The target is an acyl-CoA thioesterase from Bacteroidota, possibly a single domain of the enzyme: MKHISSVEVRFSDIDAMGHVNNAVFLNYFEEARIEFFKATIGEKWDWRSQGIVLARNEIDYMLPILLTDEVKIETRVEKIGGKSMTLSYSVYNGLEGEQMKRFAHGRSIIVAFDYAKGQPKEIPESWRAAFNRK

The starting design is an 81-residue minibinder: MRDYKKNPLGFYVVYLEARKYDPETGYYYAPRAYEFIAPTPETAEAKLNALIEDIKKDPEVTAIFIDTLMSGEFTEVIQVR

Predicted complex (target, then binder):
């Protein structure tokens, strides 16, 4: 299961070197992750009782992103554990072949979390069905 | 033990970059970054120390830049080689 989202690079994302700041990529992943969940679980997703918490991010930086770049993120599920999921992200310019620029690759470990009760929970069977659907 | 800062959910957050020194420019650059949370400062410290040791196994890494205070500025730099 995969999802493609667009990133709007903002002036405030740019550091003194003229590139998107490294830590800002993690914000891009968060937005992509939320869009992926809404597209996959549905707009009636009850994030309060069936939410997620980010346990870990890892990023490999390949090319800098400039203010003028058009940026897309492909989000995929790599693994579904008992209470956790591993997501991967490919950050790219939306082109194919020799014109493709890959800006970064990342991974997140997320934990299913009940915000109303303040505790981790098992991955719902409905999530397993939704993320495994072709 | 380092000082750590909680996020609004009460988790301690650590951000770090594995950096290389570029002798041609005289600057460090970061091919890789990590972020993780922990429920206590003790757990954050243990996870951070374990990750530092794993990063040191990469012969390309020359320094590790760490932010334990969610400040956007690094609180510690470890020279690896």
């Amino acid at each position: 299961m995969k999802h493609i989202s667009s990133v709007e690079v903002r002036f405030s994302d740019i550091d003194a070197m003229g590139h998107v700041n490294n830590a800002v990529f993690l914000n891009y992943f968060e937005e992509a992750r939320i869009e992926f969940f809404k597209a996959t679980i549905g707009e009636k997703w009850d994030w309060r009782s069936q939410g997620i918490v980010l346990a870990r991010n890892e990023i490999d930086y390949m090319l800098p992103i400039l203010l003028t770049d058009e940026v897309k993120i492909e989000t995929r599920v790599e693994k579904i554990g008992g209470k956790s999921m591993t997501l991967s992200y490919s950050v790219y310019n939306g082109l194919e072949g020799e014109q493709m620029k890959r800006f970064a690759h990342g991974r997140s470990i997320i934990v299913a979390f009940d915000y109303a009760k303040g505790q981790p929970k098992e991955i719902p069977e409905s999530w397993r069905a939704a993320f495994n659907r072709k | 033990m380092r000082d750590y800062k909680k996020n609004p959910l009460g988790f301690y957050v650590v951000y770090l970059e594995a950096r290389k020194y570029d002798p041609e420019t005289g600057y460090y650059y970061a091919p890789r970054a990590y972020e993780f949370i922990a429920p206590t400062p003790e757990t954050a410290e243990a996870k951070l120390n374990a990750l530092i040791e794993d990063i040191k196994k990469d012969p390309e890494v020359t320094a590790i830049f760490i932010d334990t205070l969610m400040s956007g500025e690094f609180t510690e730099v470890i020279q690896v080689r």

The site centers on a target strand running from V53 to Y61. It also includes F113 on another strand, N22, A23 and L26 in helical segments, and M17 and Y115 in loops. The binder's second strand pairs with the central strand, forming backbone hydrogen bonds from P31, A33, E35 and I37 to target Y61, I59, N57 and A55, respectively. Binder Y15, on the first strand, rests against target A23 and L26, while binder loop residues L9 and F11 reach the area around target V53, F113 and Y115.

All structures and effects on binding described here come from computation, not from experiment. Each mutant is compared with the baseline, the best design up to that point. Replacements always refer to binder residues.

The first mutant combines Y34K and E35Y and is predicted to destabilize the complex severely. In the baseline, binder Y34 lies against target E58, while binder E35 contacts target L26 and hydrogen-bonds to N57. The mutant has no reliably modelled binding position, so its contacts cannot be read. Either losing the ring at 34 or adding one at 35 could be responsible.

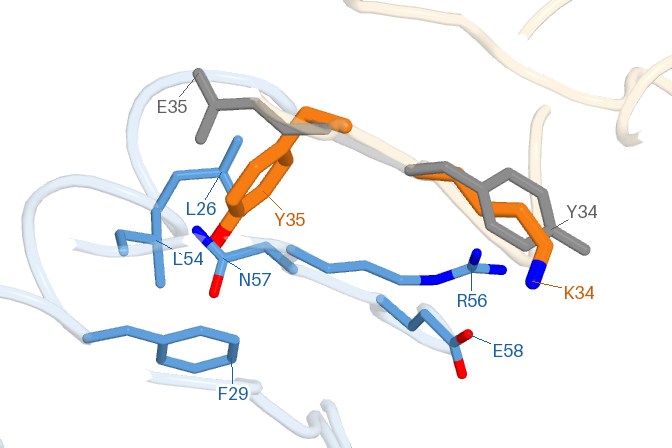
Y34K and E35Y laid onto the earlier design's pose near target L26, N57 and E58, with old side chains gray, new ones orange and target residues blue. Throughout, dashed lines are the polar contacts of just the one model drawn; the description keeps to bonds found in a majority of the models.

With L9A, predicted binding is essentially unchanged. The leucine in this binder loop leans on target Y115, whereas the much shorter alanine only grazes it, which suggests that the contact contributes little.

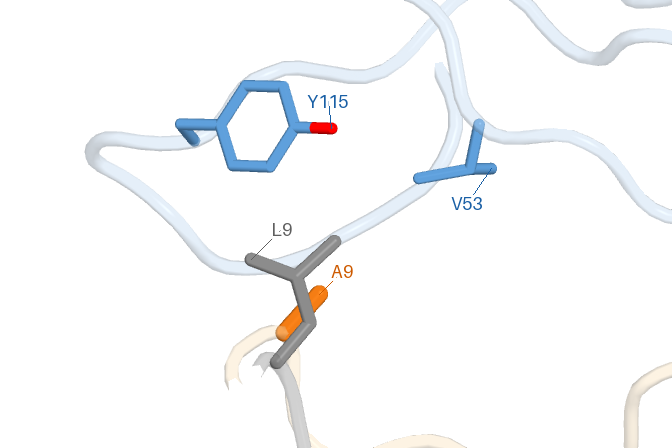
L9A with target V53 and Y115.

A33F is predicted to diminish binding sharply. Binder A33 sits within the paired strand, bonded to the backbone of target I59 and touching Y61. The model cannot place the mutant with confidence. A plausible inference is that a phenyl ring does not fit where a methyl group lies so close to the target.

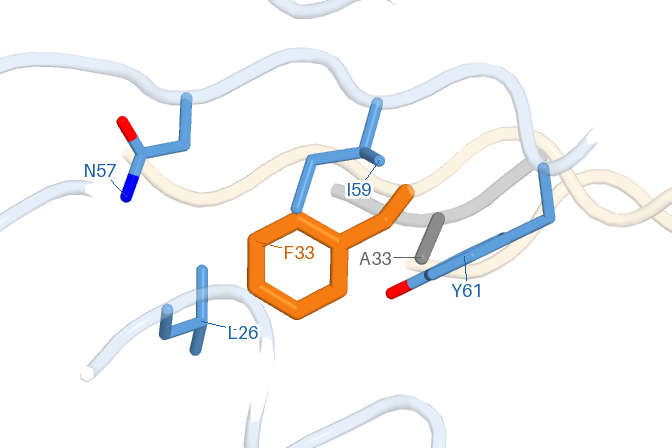
A33F with target L26, N57, I59 and Y61.

Together, Y15H and E35D are predicted to destabilize the complex greatly, and again no dependable arrangement emerges. Histidine offers less nonpolar surface than the tyrosine that covers target A23 and L26. Aspartate, one carbon shorter than glutamate, may fall short of target L26 and N57. The two effects cannot be separated.

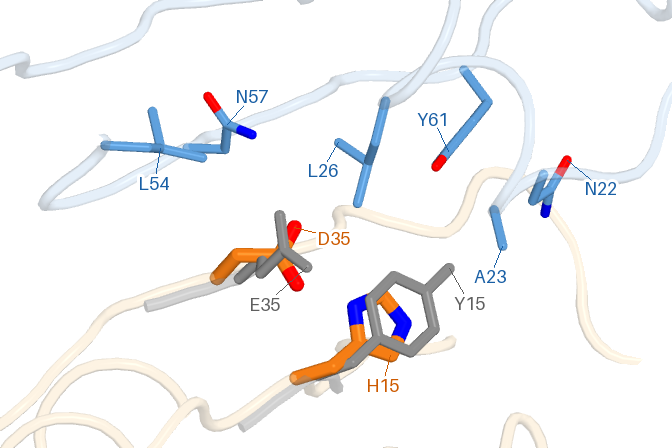
Y15H and E35D with target N22, A23, L26 and N57.

R32T leaves the predicted stability of the complex about the same. The arginine forms salt bridges with target E58 and D60, and threonine substitutes a hydrogen bond to D60. Binder E35 also loses its side-chain hydrogen bond to target N57. A positive charge at 32 thus appears dispensable, at least when a polar contact with D60 remains.

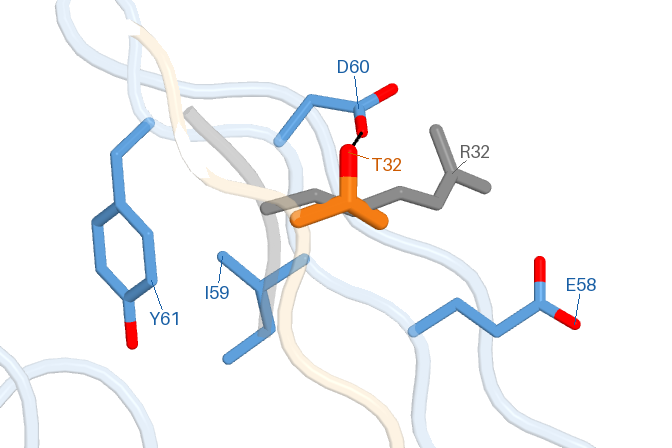
R32T with target E58 and D60.

A large drop in binding is predicted for R32M combined with E35S. Methionine cannot form the arginine's salt bridges to target E58 and D60, and serine has little of the reach that takes glutamate to target L26 and N57. Either may matter, but the mutant's placement is too uncertain to reveal new contacts.

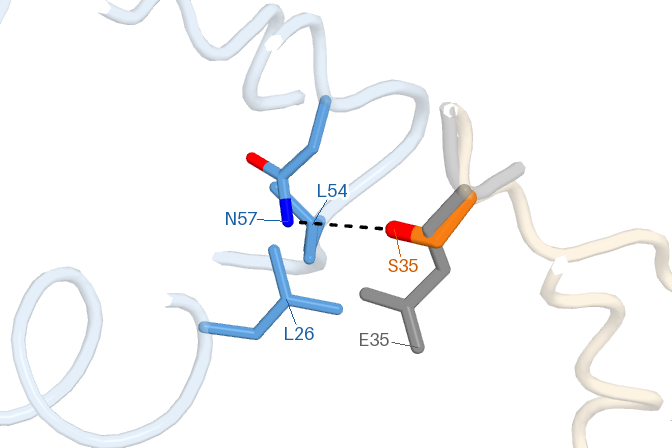
E35S with target L26, L54 and N57.

E35Q is predicted to stabilize the complex, and this mutant becomes the baseline. Glutamine keeps the contact with target L26 and both the backbone and side-chain hydrogen bonds to N57, so the contacts alone do not explain the gain. One possibility is that a neutral amide is easier than a carboxylate to shield from water beside a leucine.

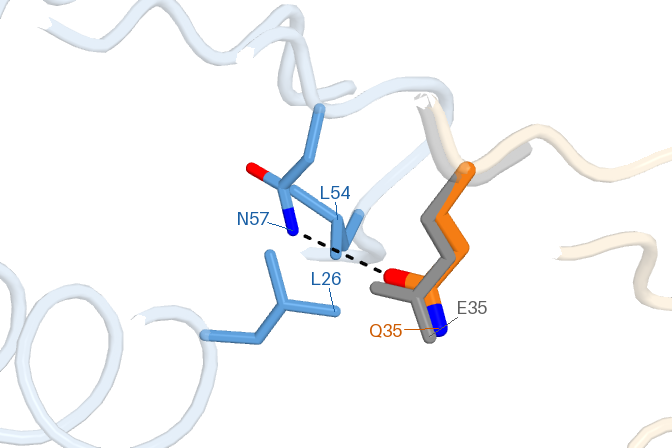
E35Q with target L26, L54 and N57.

The pair Y27R and R32K is predicted to boost binding, and both replacements are carried forward. Binder Y27 has no persistent target contact, whereas arginine lies against target M17. Lysine at 32 stays in contact with target D60 and keeps that salt bridge, but lacks the one to E58. The added reach to M17 may help, although neither replacement is tested alone.

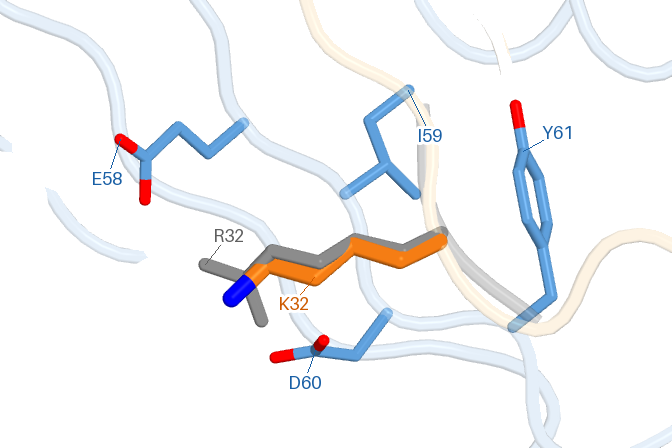
R32K with target E58 and D60.

For E17D, the prediction is a strongly destabilized complex. In the current baseline, E17 on the binder's first strand touches target N22. Aspartate makes no lasting target contact, and binder R27 also loses its contact with target M17. Since the charge is unchanged, side-chain length is the likely issue.

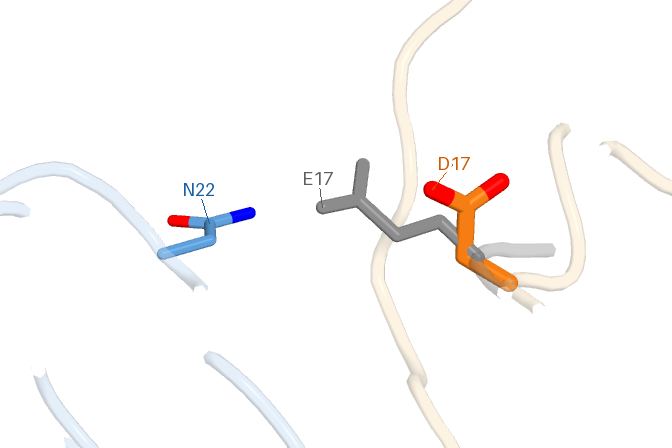
E17D with target N22.

K47Y is predicted to diminish binding substantially. The lysine, in a binder helix, has no consistent contact with the target, while tyrosine gains a hydrogen bond to target R56. That added bond does not account for the loss, and it shows that a new contact need not mean a better design.

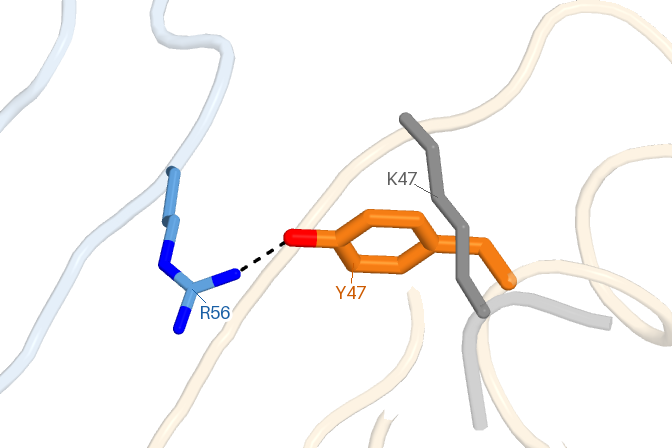
K47Y with target R56.

A33T is predicted to destabilize the complex markedly. Threonine retains alanine's backbone bond to target I59 and its contact with Y61, and adds a hydrogen bond to Y61. Binder K32 also gains a salt bridge to target E58. These additions do not explain the result. Taken with A33F, it suggests that position 33 has little room for a larger side chain, whether polar or not.

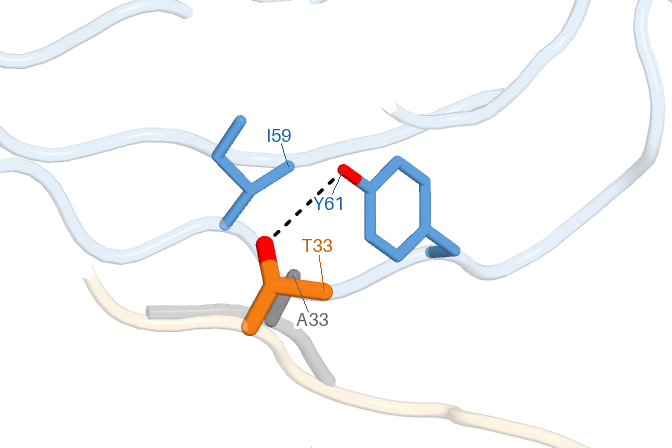
A33T with target I59 and Y61.

A large boost in binding is predicted for P31L, which joins the baseline. Leucine keeps proline's backbone hydrogen bond to target Y61, and the new contacts arise at its neighbors: binder A30 now meets target Y61, and binder A33 meets I59. Proline restricts the backbone and lacks an amide hydrogen, so removing it may let this end of the strand settle more closely against the target.

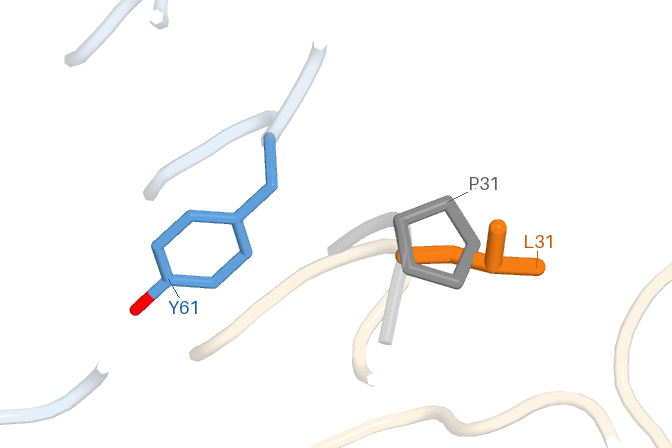
P31L with target Y61.

Combining L9F and I37V has no appreciable effect on predicted binding. Phenylalanine rests on target Y115 as leucine does, and valine preserves isoleucine's backbone bond and contact with target A55. Binder F11 regains a contact with target V53 that is present in the starting design but absent from the baseline. The main interactions seem preserved, and neither replacement is kept.

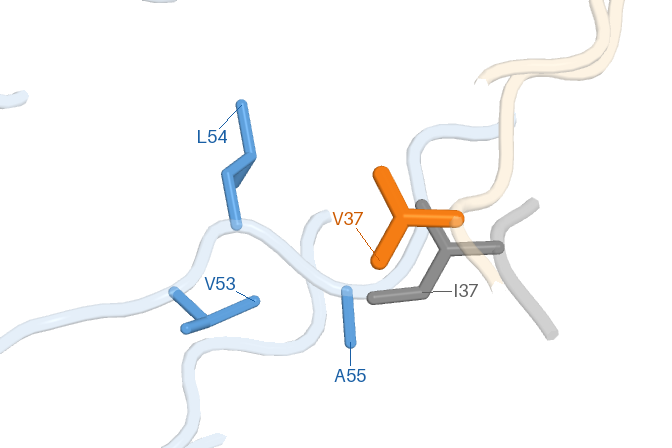
I37V with target V53, L54 and A55.

Q35E together with F36Y is predicted to diminish binding. Glutamate engages target L26 and N57 as glutamine does, and tyrosine lies along target R56 like the phenylalanine before it, so the contacts offer no explanation. Restoring the charge at 35 reverses an earlier favorable replacement and may be enough to cause the loss, but a contribution from F36Y cannot be excluded.

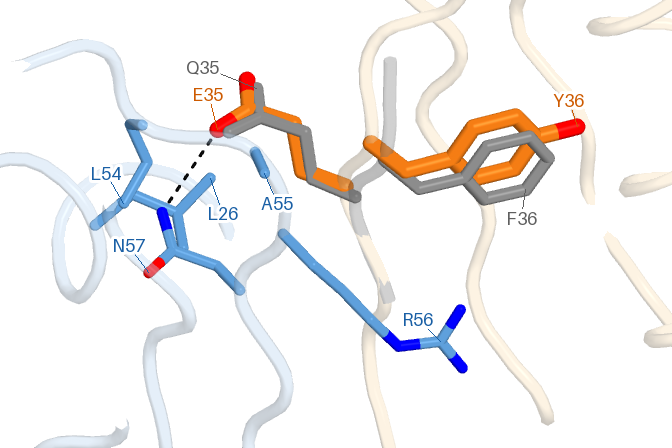
Q35E and F36Y with target L26, R56 and N57.

The complex is predicted to be about as stable with L9D as without it. Aspartate still touches target Y115, and binder F11 again picks up target V53. Tolerance of small, aromatic and now acidic residues suggests that loop position 9 places few demands on its side chain.

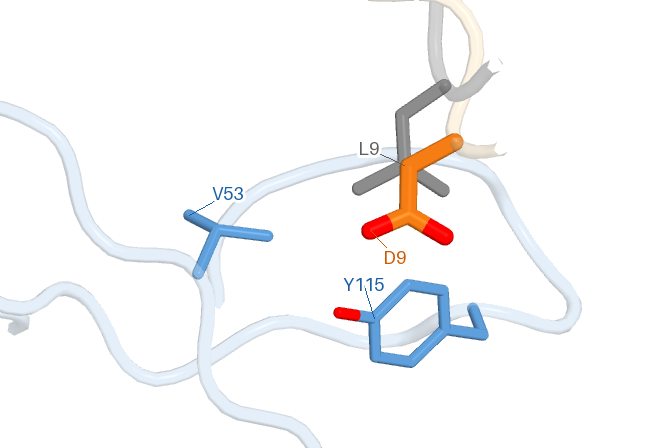
L9D with target V53 and Y115.

F11W is neutral for predicted binding. The baseline phenylalanine sits against target F113, while the larger tryptophan makes only glancing contact with V53 and F113. Close packing by this binder loop therefore seems to matter little.

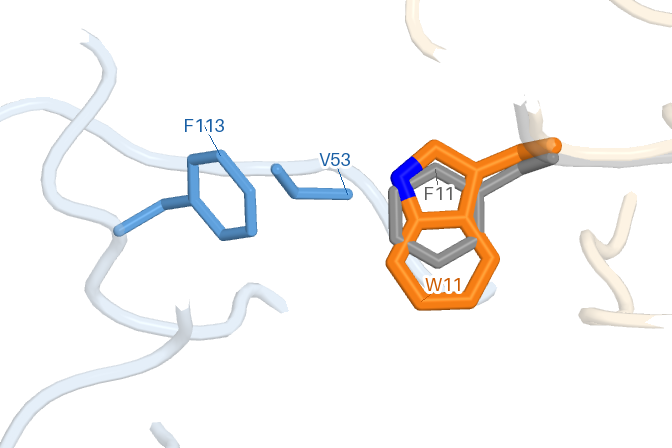
F11W with target V53 and F113.

Q35M is predicted to destabilize the complex. Methionine keeps the backbone bond to target N57 but loses glutamine's side-chain hydrogen bond to it, and it contacts target L54 and R56 in place of L26. Removing the charge at 35 is apparently not sufficient, and the amide's ability to engage N57 while lying against L26 probably matters too.

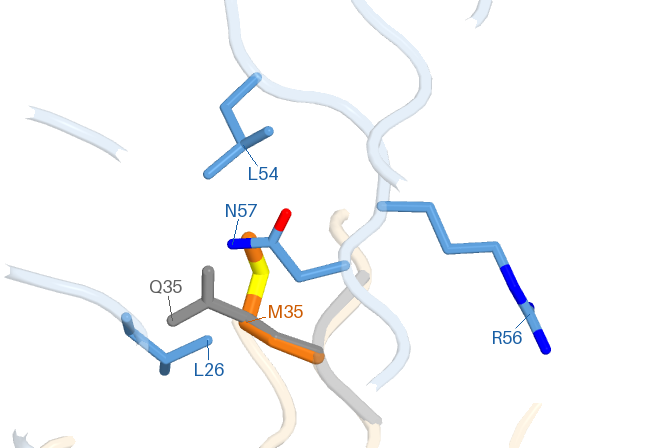
Q35M with target L26, L54, R56 and N57.

The best design overall carries Y27R, P31L, R32K and E35Q. It has a confidently modelled interface and is predicted to bind far more strongly than the starting design.

Its sequence is: MRDYKKNPLGFYVVYLEARKYDPETGRYYALKAYQFIAPTPETAEAKLNALIEDIKKDPEVTAIFIDTLMSGEFTEVIQVR

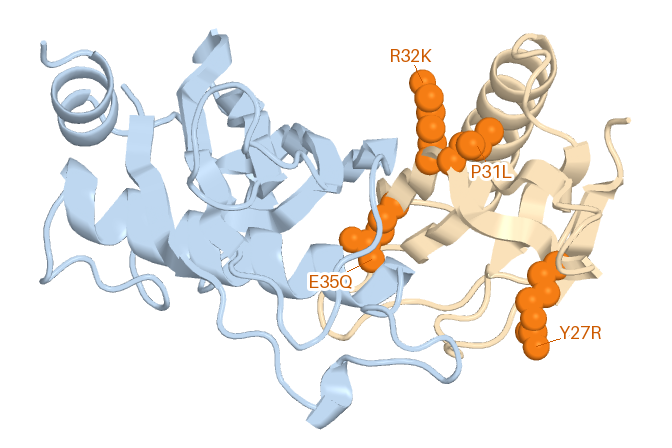
The whole final complex, with the target pale blue, the binder pale orange and side chains that differ from the start as orange spheres.

For this target, the predictions favor a binder strand paired with target A55 to Y61 through the backbone of binder positions 31, 33, 35 and 37. Along that strand they favor leucine over proline at 31, a small alanine at 33 against target I59 and Y61, and glutamine at 35, which is neutral yet able to hydrogen-bond to target N57 beside L26. Position 32 accommodates arginine, lysine or threonine, each making a polar contact with target D60. The best design also keeps aromatic rings at 15, 34 and 36, against target A23 and L26, E58, and R56, respectively, although their individual contributions are not isolated.

Beside the paired strand, the predictions favor the length of glutamate at binder position 17, which in the best design touches and hydrogen-bonds to target N22. Arginine at 27 reaches target M17 and is favored in combination with lysine at 32. Binder loop positions 9 and 11 tolerate the replacements tried, without gain. The changes to avoid, according to the predictions, are a larger residue at 33, a shorter acid at 17, glutamate or methionine in place of glutamine at 35, and tyrosine at 47, even when such a change adds a hydrogen bond.